# Antibody replacements against threonylcarbamoyl-AMP synthase

The target is threonylcarbamoyl-AMP synthase from a Gammaproteobacteria bacterium.

Target sequence: MDRLKEALSELKLGGVIAFPSEGVWGLGCDPNNESAVTKLLRLKQRPMDKGLILVGGTIRHMEPYIEVERYKAKLLTKWPGPHTWVVPTFSTPKWITGRNSSVAVRVSSHPVISLLCGKFGGAIVSSSANLQGETPAKSRKEVEEIFEGIKVVEGKLGILQGPTPIQEIETNNWIRKPSVL

Starting antibody Fv, numbered sequentially along each chain: VH: QVQLVESGGGVVRPGRSLRLSCAASGFTFRYKIMNWVRQAPGKGLEWVAYIKYGGREKYYRDSVKGRFTISRDDSKNTLYLQMNSLRTEDTAVYYCARNNLQASLRPDYGYAMDVWGLGTTVTVSS VL: DIVMTQSPLSLSVTPGEPASISCRSSQSLLDRAGDAYLDWYLQKPGHSPQLLIYLASYRASGVPDRFSGSGSGTEYTLKISRVEAEDVGVYYCMQSLQNPHTFGQGTKLEIK

The predicted pose of the binder on its target:
């Protein structure tokens, strides 16, 4: 309860937080704050040219970033749920898309993510809680060990064995297939 | 206490090799970027190399590239600099230094080196 | 490589007076977010360097308020509002935007 309040404050101040997601712990920040995104990438030691994921609690959280009405029927075949769509965009900042002309987006049914995004009032950046090239954190203790001083939202991981699947919306090509285990 | 202690310096002739060590304590070494910086007698500071976590990403100044190898052993909390084909211009005090990325700082330190060792002296002379 | 040029290379200051050290880079040190990758170090006589200022204007932990940094793009300044005897040493700017990281030549500060 107090940790959620601290995390919301950190988001609004342009900081980086950690939160549980469907299968791994994630790092998050305000997607509209370029300094916050830069800090997140610096903590992960990750290059800017790779794209980031935006996560929301409702489909309306995606309206600033994608043409929701154009893709709505297809988006809703999976959302809310543990499914990341890669969607063409003209309105997502370059610090989110990197070198890509599309953005990875998810409307999650995870209770912590839904509450966090709802209270924040929009989508947040979601990136796995790991240094570049390492496996994502599976516990709060591991997250705090890797990312010294990070504000953490309390909660449990969802039932996935790993990160969410990722699929391109226009081609149906899988970038990351669903886990079988 | 956060501490960095260099060792392995000495006097050698040109063309020979030395291996410097930097023992780290008081922090989680595995997740830090580590640097070597040198200072020739009476001269300024000169960045030599850094190595990121896991040891995959290494960067060197041009004058040492191909002769020096930075490495790390995270199980021993130790940073290394293998110096081959030493030249008289490599004579310097060698410092190890860490970058400390803290999520609580706004902004974080970036690539600034917040902790330095006391240095170890390398003298290359005929 | 990004060349870092400090001026002056040496200065003598009466205790209690201000001091100012300039650092100029051959290229902008700003990233896309507008953060300037310029740090300042002090090396006191007989000691290893210590971090004073990071990202152009932020004081490192334990650094007194009399030290301040400013600047953007290619021009940066370190100011000491009231020089004290303990401030004697060599001041270095360093850029960390691009590899290889590069230092300025150093500025020796002495007390008159």

All structures and outcomes here are computed predictions, and none has been verified by measurement.

## Heavy-chain Y31S and light-chain A33N

What do heavy-chain Y31S and light-chain A33N do to the starting design?

They are predicted to be damaging. CDR-H1 loses an aromatic ring and CDR-L1 gains a polar amide. Neither the start nor this candidate can be placed reliably on the target, so no contact explains the result.

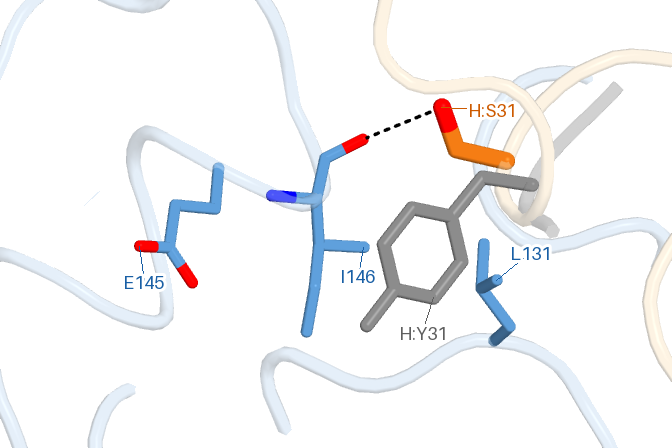
Heavy-chain Y31S with target Leu131, Glu145 and Ile146, showing the old side chain in gray, the new in orange and target residues in blue. Throughout, dashed lines are the polar contacts of just the one model drawn; only those that persist from model to model count as bonds in the text.

## Heavy-chain L101M and A103I

How does CDR-H3 respond to heavy-chain L101M and A103I?

This pair is predicted to be damaging. A more flexible methionine and a bulkier isoleucine keep both positions hydrophobic, but the antibody's placement remains uncertain. The start stays the running best.

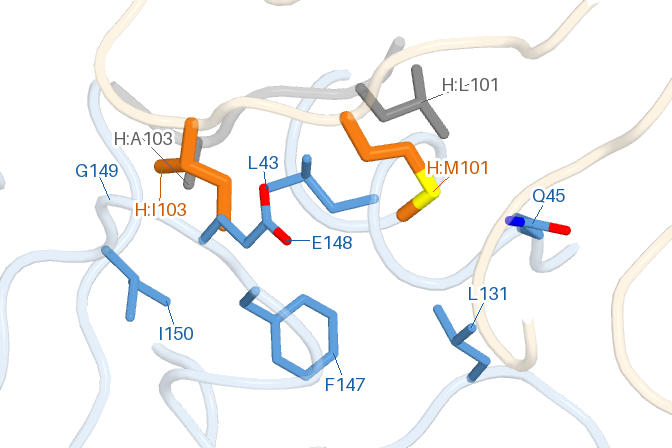
Heavy-chain L101M and A103I with target residues including Leu43, Phe147 and Glu148.

## Light-chain R32K

Does the conservative light-chain replacement R32K matter?

It is predicted to be damaging. Lysine keeps the positive charge in CDR-L1 but lacks arginine's broad hydrogen-bonding group. Without a dependable complex, the cause stays open.

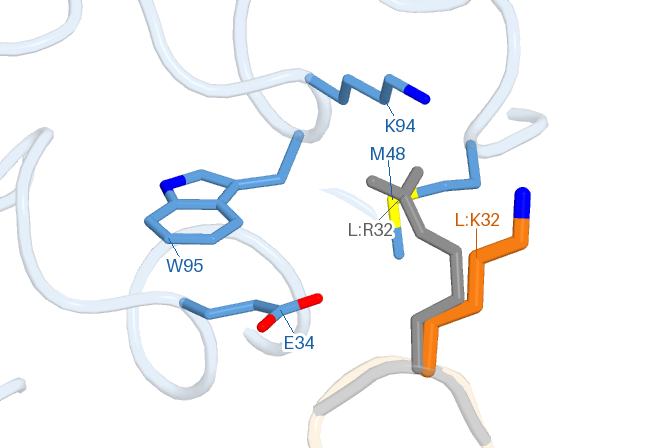
Light-chain R32K with target Glu34, Met48, Lys94 and Trp95.

## Heavy-chain A103Y and light-chain D35L

What follows from heavy-chain A103Y with light-chain D35L?

A damaging effect is predicted. CDR-H3 gains a ring and CDR-L1 trades an acid for a hydrophobic side chain, yet the added nonpolar surface produces no well-defined interface.

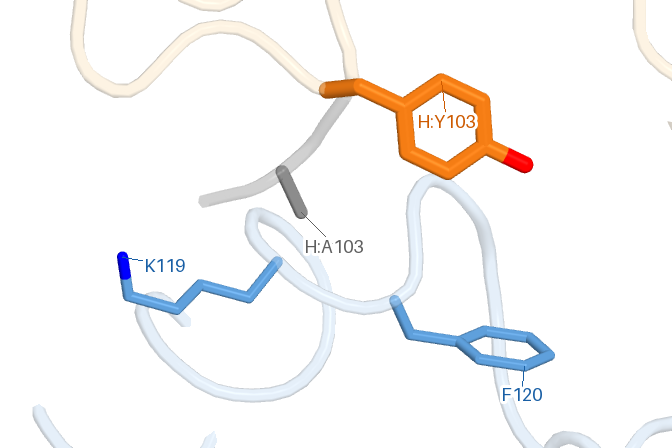
Heavy-chain A103Y with target Lys119 and Phe120, the old binder overlaid on the new pose.

## Heavy-chain Y31V and light-chain R32Q

How do heavy-chain Y31V and light-chain R32Q fare?

Together they are predicted to be damaging. One removes a ring and the other a positive charge, with no trustworthy contacts to show which matters. The start remains the running best.

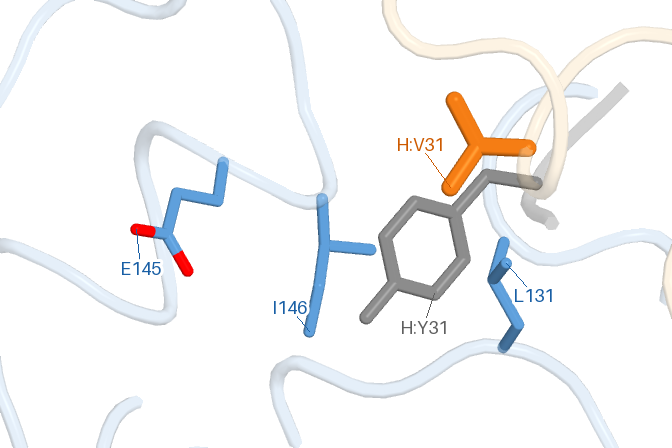
Heavy-chain Y31V with target Leu131, Glu145 and Ile146.

## Heavy-chain I33N

What happens when heavy-chain I33N puts an amide in CDR-H1?

The replacement is predicted to be strongly advantageous and gives a new running best. With isoleucine the antibody has no reliable placement, whereas heavy-chain Asn33 hydrogen-bonds to target Gln45 in a defined complex. Asparagine is similar in size but can donate and accept hydrogen bonds, which probably suits the target's amide.

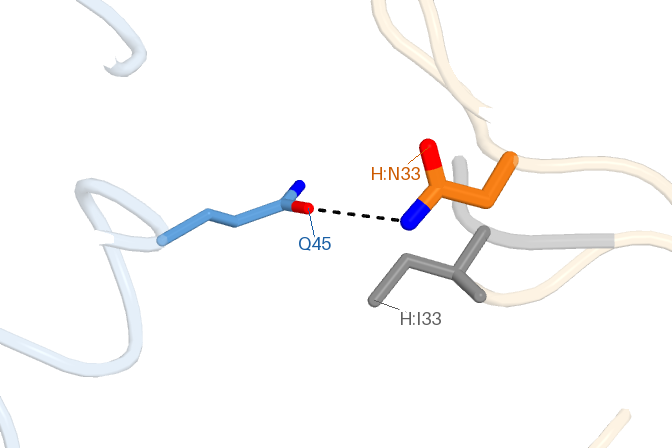
Heavy-chain I33N with target Gln45.

## Heavy-chain D108S and light-chain Y37F

What comes of adding heavy-chain D108S and light-chain Y37F?

The pair is predicted to be advantageous, and both carry forward. In CDR-H3, heavy-chain Asp108 forms a salt bridge with target Arg42, while serine only grazes target Lys39. In CDR-L1, light-chain Tyr37 hydrogen-bonds to the same arginine, while phenylalanine makes no lasting contact. Losing two polar interactions does not explain the gain, and neither replacement can be credited alone.

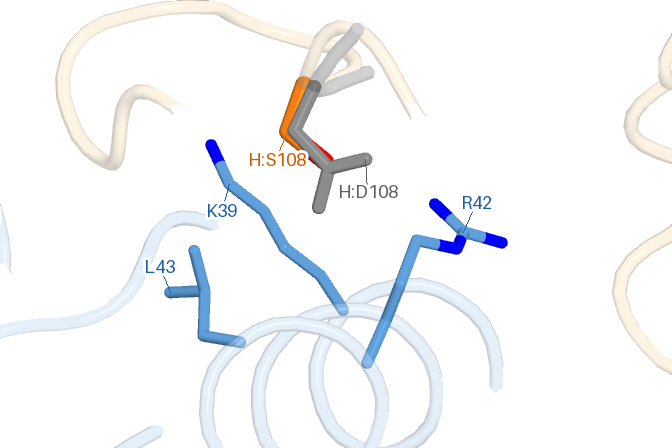
Heavy-chain D108S with target Lys39, Arg42 and Leu43.

## Heavy-chain N33I and L105D

How does the running best respond to heavy-chain N33I and L105D?

They are predicted to be severely damaging. Beforehand, heavy-chain Asn33 hydrogen-bonds to target Gln45, and the backbone of heavy-chain Leu105, in CDR-H3, to target Lys39. Afterward, the antibody has no dependable placement. Restoring isoleucine is a likely cause, given the starting design's behavior, though the aspartate may contribute.

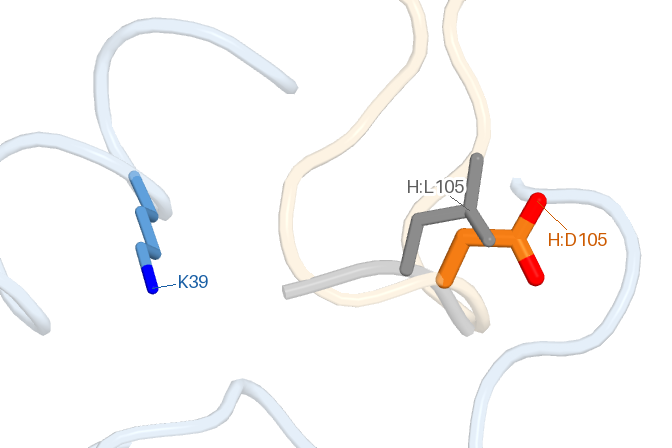
Heavy-chain L105D with target Lys39.

## Heavy-chain Y31I and N33Y

What if heavy-chain Y31I and N33Y move the tyrosine along CDR-H1?

The prediction is strongly damaging, and the complex becomes uncertain. In the running best, heavy-chain Tyr31 rests against target Leu131, Glu145 and Ile146, while heavy-chain Asn33 bonds to target Gln45. Isoleucine may cover that patch poorly, and tyrosine may be too large for the amide's place, but the effects cannot be separated.

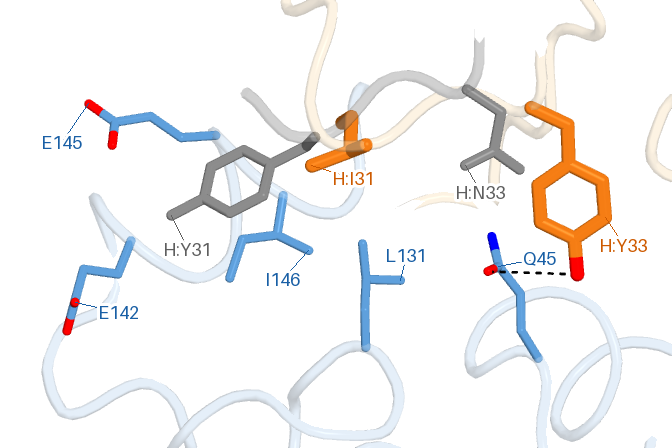
Heavy-chain Y31I and N33Y with target Gln45, Leu131, Glu142, Glu145 and Ile146.

## Heavy-chain N99E and light-chain A36S

Do heavy-chain N99E and light-chain A36S make a difference?

They are predicted to be advantageous, and both join the running best. Neither position, in CDR-H3 and CDR-L1 respectively, touches the target consistently before or after. Elsewhere, heavy-chain Leu101 settles against target Arg42, and heavy-chain Leu105 exchanges its backbone hydrogen bond to target Lys39 for packing against that residue and target Gly15. The benefit may be indirect, through loop shape.

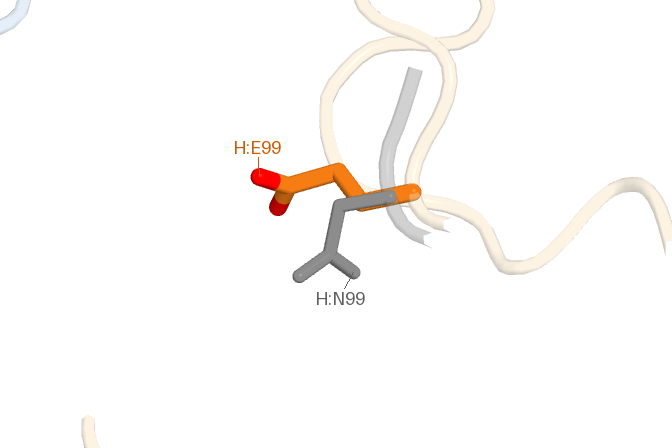
Heavy-chain N99E, with no target residue near enough to draw.

## Heavy-chain L105D

What does heavy-chain L105D do alone?

Here it is predicted to be damaging. Leucine lies against target Glu10, Leu13, Gly15 and Lys39, whereas aspartate offers only a backbone hydrogen bond to that lysine. Heavy-chain Leu101 also leaves target Arg42, and light-chain Ala33 loses its backbone bond to target Ser35. In this setting, a short acid seems a poor substitute for leucine's nonpolar surface.

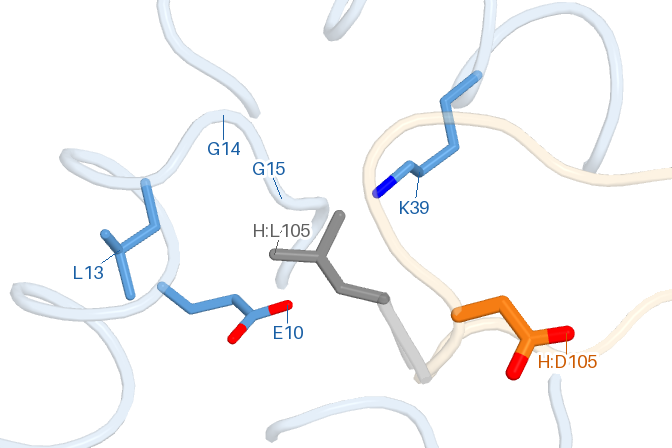
Heavy-chain L105D with target Glu10, Leu13, Gly14, Gly15 and Lys39.

## Heavy-chain K52N and L105D

And if heavy-chain L105D comes with heavy-chain K52N?

That combination is predicted to be severely damaging. In CDR-H2, heavy-chain Lys52 brushes target Gln45, but the shorter asparagine holds no contact. Heavy-chain Asp105 holds none either, giving up leucine's patch around target Leu13, and light-chain Ala33 leaves target Ser35. New packing against target Lys39 and Arg42 does not compensate. Since L105D alone costs less, K52N appears to add damage.

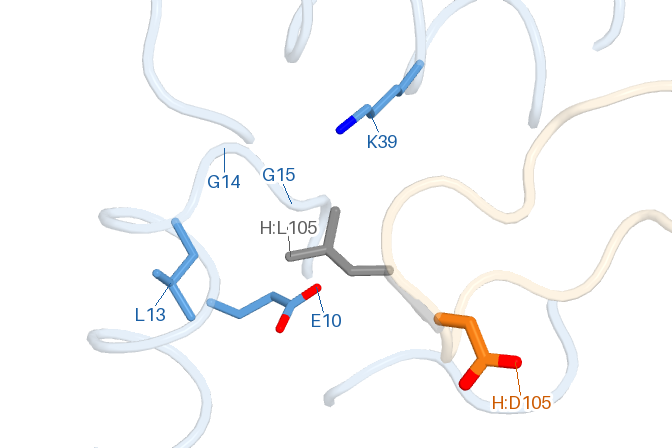
Heavy-chain L105D with target Glu10, Leu13, Gly14, Gly15 and Lys39.

## Heavy-chain R106K and light-chain H101Y

What is the effect of heavy-chain R106K with light-chain H101Y?

They are predicted to be tolerated, leaving the design about level, and are not kept. In CDR-H3, heavy-chain Arg106 sits near the like charge of target Lys39, while its replacement makes no persistent contact. Light-chain position 101, in CDR-L3, makes none either way. Any relief from repulsion may be offset nearby, where heavy-chain Tyr109 gains a hydrogen bond to target Glu10 but heavy-chain Gln102 loses one to target Glu148.

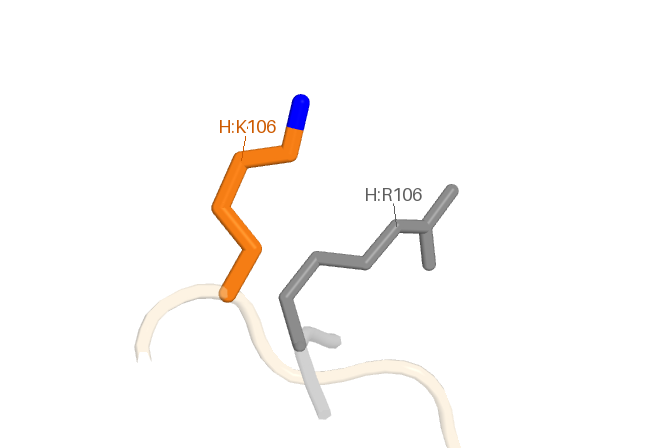
Heavy-chain R106K, with no target residue near enough to draw.

## Heavy-chain R30H and N100Y

Where do heavy-chain R30H and N100Y leave the design?

About where it was: they are predicted to be tolerated, and the running best stands. In CDR-H1, arginine's salt bridge to target Glu134 becomes a histidine hydrogen bond. In CDR-H3, tyrosine both touches and hydrogen-bonds to target Glu148, which asparagine only skims, but heavy-chain Gln102 loses its own bond there. The gains and losses plausibly cancel.

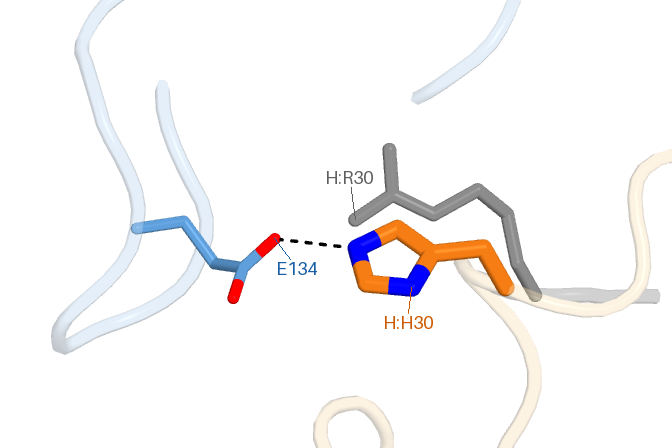
Heavy-chain R30H with target Glu134.

## Light-chain R32F

How does CDR-L1 take light-chain R32F?

The replacement is predicted to be damaging. Arginine forms a salt bridge with target Glu34 and lies along target Thr38 and Met48. Phenylalanine keeps only the methionine contact, and CDR-H3 contacts rearrange. Arginine's shape may matter as well as its charge, since lysine also fares worse in the starting design.

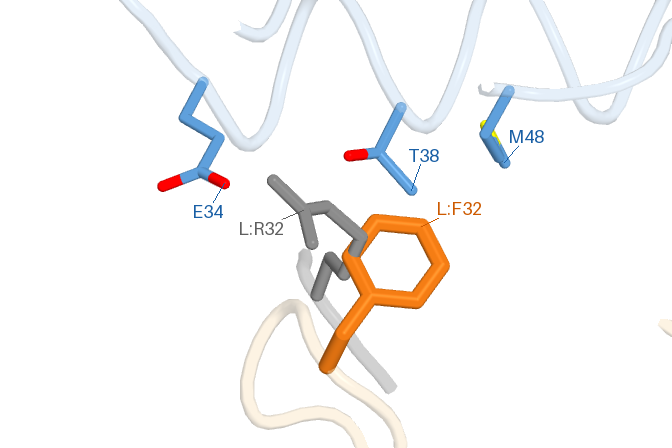
Light-chain R32F with target Glu34, Thr38 and Met48.

## Heavy-chain Q102L and L105D

What results from pairing heavy-chain Q102L and L105D?

The pair is predicted to be advantageous, and this candidate becomes the running best. Heavy-chain Leu102 gives up glutamine's hydrogen bond and packing with target Glu148, and heavy-chain Asp105 leaves the patch around target Leu13 to graze target Lys151. The antibody shifts, losing some contacts while heavy-chain Tyr53, Leu101 and Ala103 meet target Gln132, Phe147 and Gly149, respectively.

L105D alone is damaging on the same background, so Q102L makes the difference when the aspartate is present, perhaps by enabling this shift. Its effect alone is unknown.

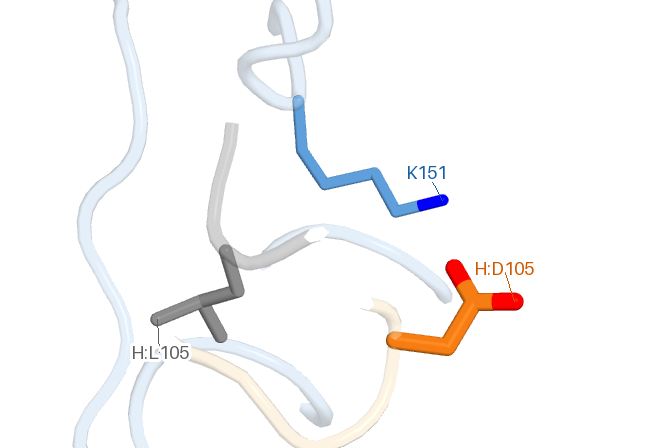
Heavy-chain L105D with target Lys151, the old binder overlaid on the new pose.

## Heavy-chain N33T and light-chain D35Q

What do heavy-chain N33T and light-chain D35Q bring?

A strongly damaging effect is predicted, and neither is kept. Threonine scarcely reaches target Gln45, where asparagine makes a hydrogen bond, and heavy-chain Tyr111 loses its packing there. Light-chain Asp35 lies against target Arg42 and forms a salt bridge with it, while neutral glutamine rests on target Lys39 instead. Either lost polar interaction could be responsible.

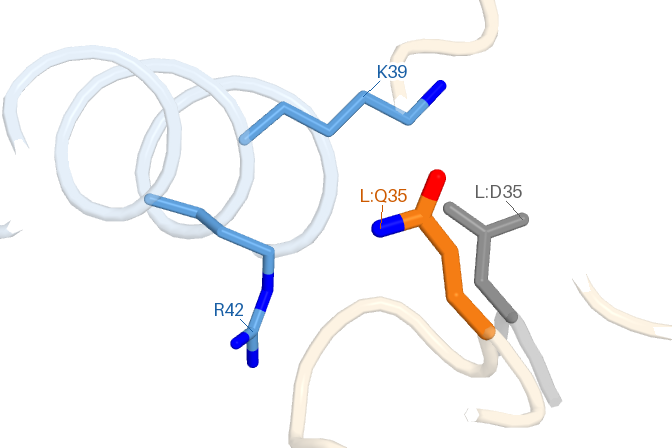
Light-chain D35Q with target Lys39 and Arg42.

## What this target wants from a binder

The best design overall carries heavy-chain I33N, N99E, Q102L, L105D and D108S with light-chain A36S and Y37F. Together they are predicted to be strongly advantageous over the start, with a confidently modelled interface.

Its sequence: VH: QVQLVESGGGVVRPGRSLRLSCAASGFTFRYKNMNWVRQAPGKGLEWVAYIKYGGREKYYRDSVKGRFTISRDDSKNTLYLQMNSLRTEDTAVYYCARENLLASDRPSYGYAMDVWGLGTTVTVSS VL: DIVMTQSPLSLSVTPGEPASISCRSSQSLLDRAGDSFLDWYLQKPGHSPQLLIYLASYRASGVPDRFSGSGSGTEYTLKISRVEAEDVGVYYCMQSLQNPHTFGQGTKLEIK

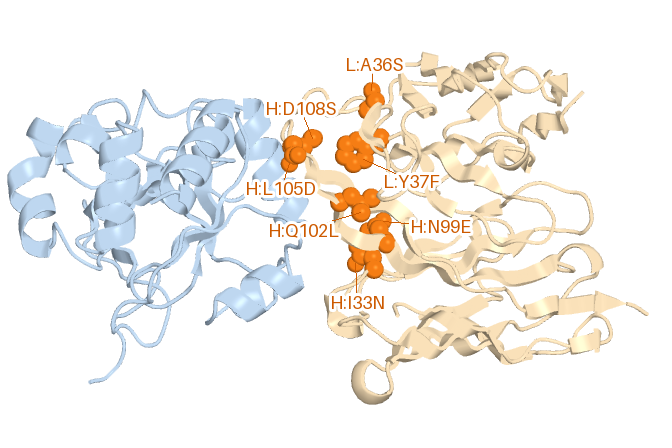
The whole final complex, with the target pale blue, the binder pale orange and side chains that differ from the start as orange spheres.

The predictions most clearly favor a small amide at heavy-chain position 33, facing target Gln45, which also hydrogen-bonds to heavy-chain Lys52. They favor complementary charges too: heavy-chain Arg30 and Lys32 meet target Glu134 and Glu148, light-chain Arg32 meets target Glu34, and light-chain Asp31 and Asp35 share target Arg42.

Aromatic and nonpolar side chains supply much of the modelled packing. Heavy-chain Tyr31 and Tyr53 cover the area around target Leu131, and heavy-chain Leu101 touches target Leu43 and Phe147. Heavy-chain Pro107 and Tyr109 lie around target Gly15, and heavy-chain Tyr111 against target Gln45. Light-chain Ala33 and Phe37 rest on the target helix running through Ser35 and Arg42.

The predictions disfavor replacing light-chain Arg32, as well as candidates that give up heavy-chain Tyr31, Asn33 or Lys52 or light-chain Asp35, although those four losses occur only in paired replacements. In CDR-H3 they favor judging combinations: aspartate at heavy-chain position 105 is best avoided as a lone replacement, yet is favored together with leucine at heavy-chain position 102.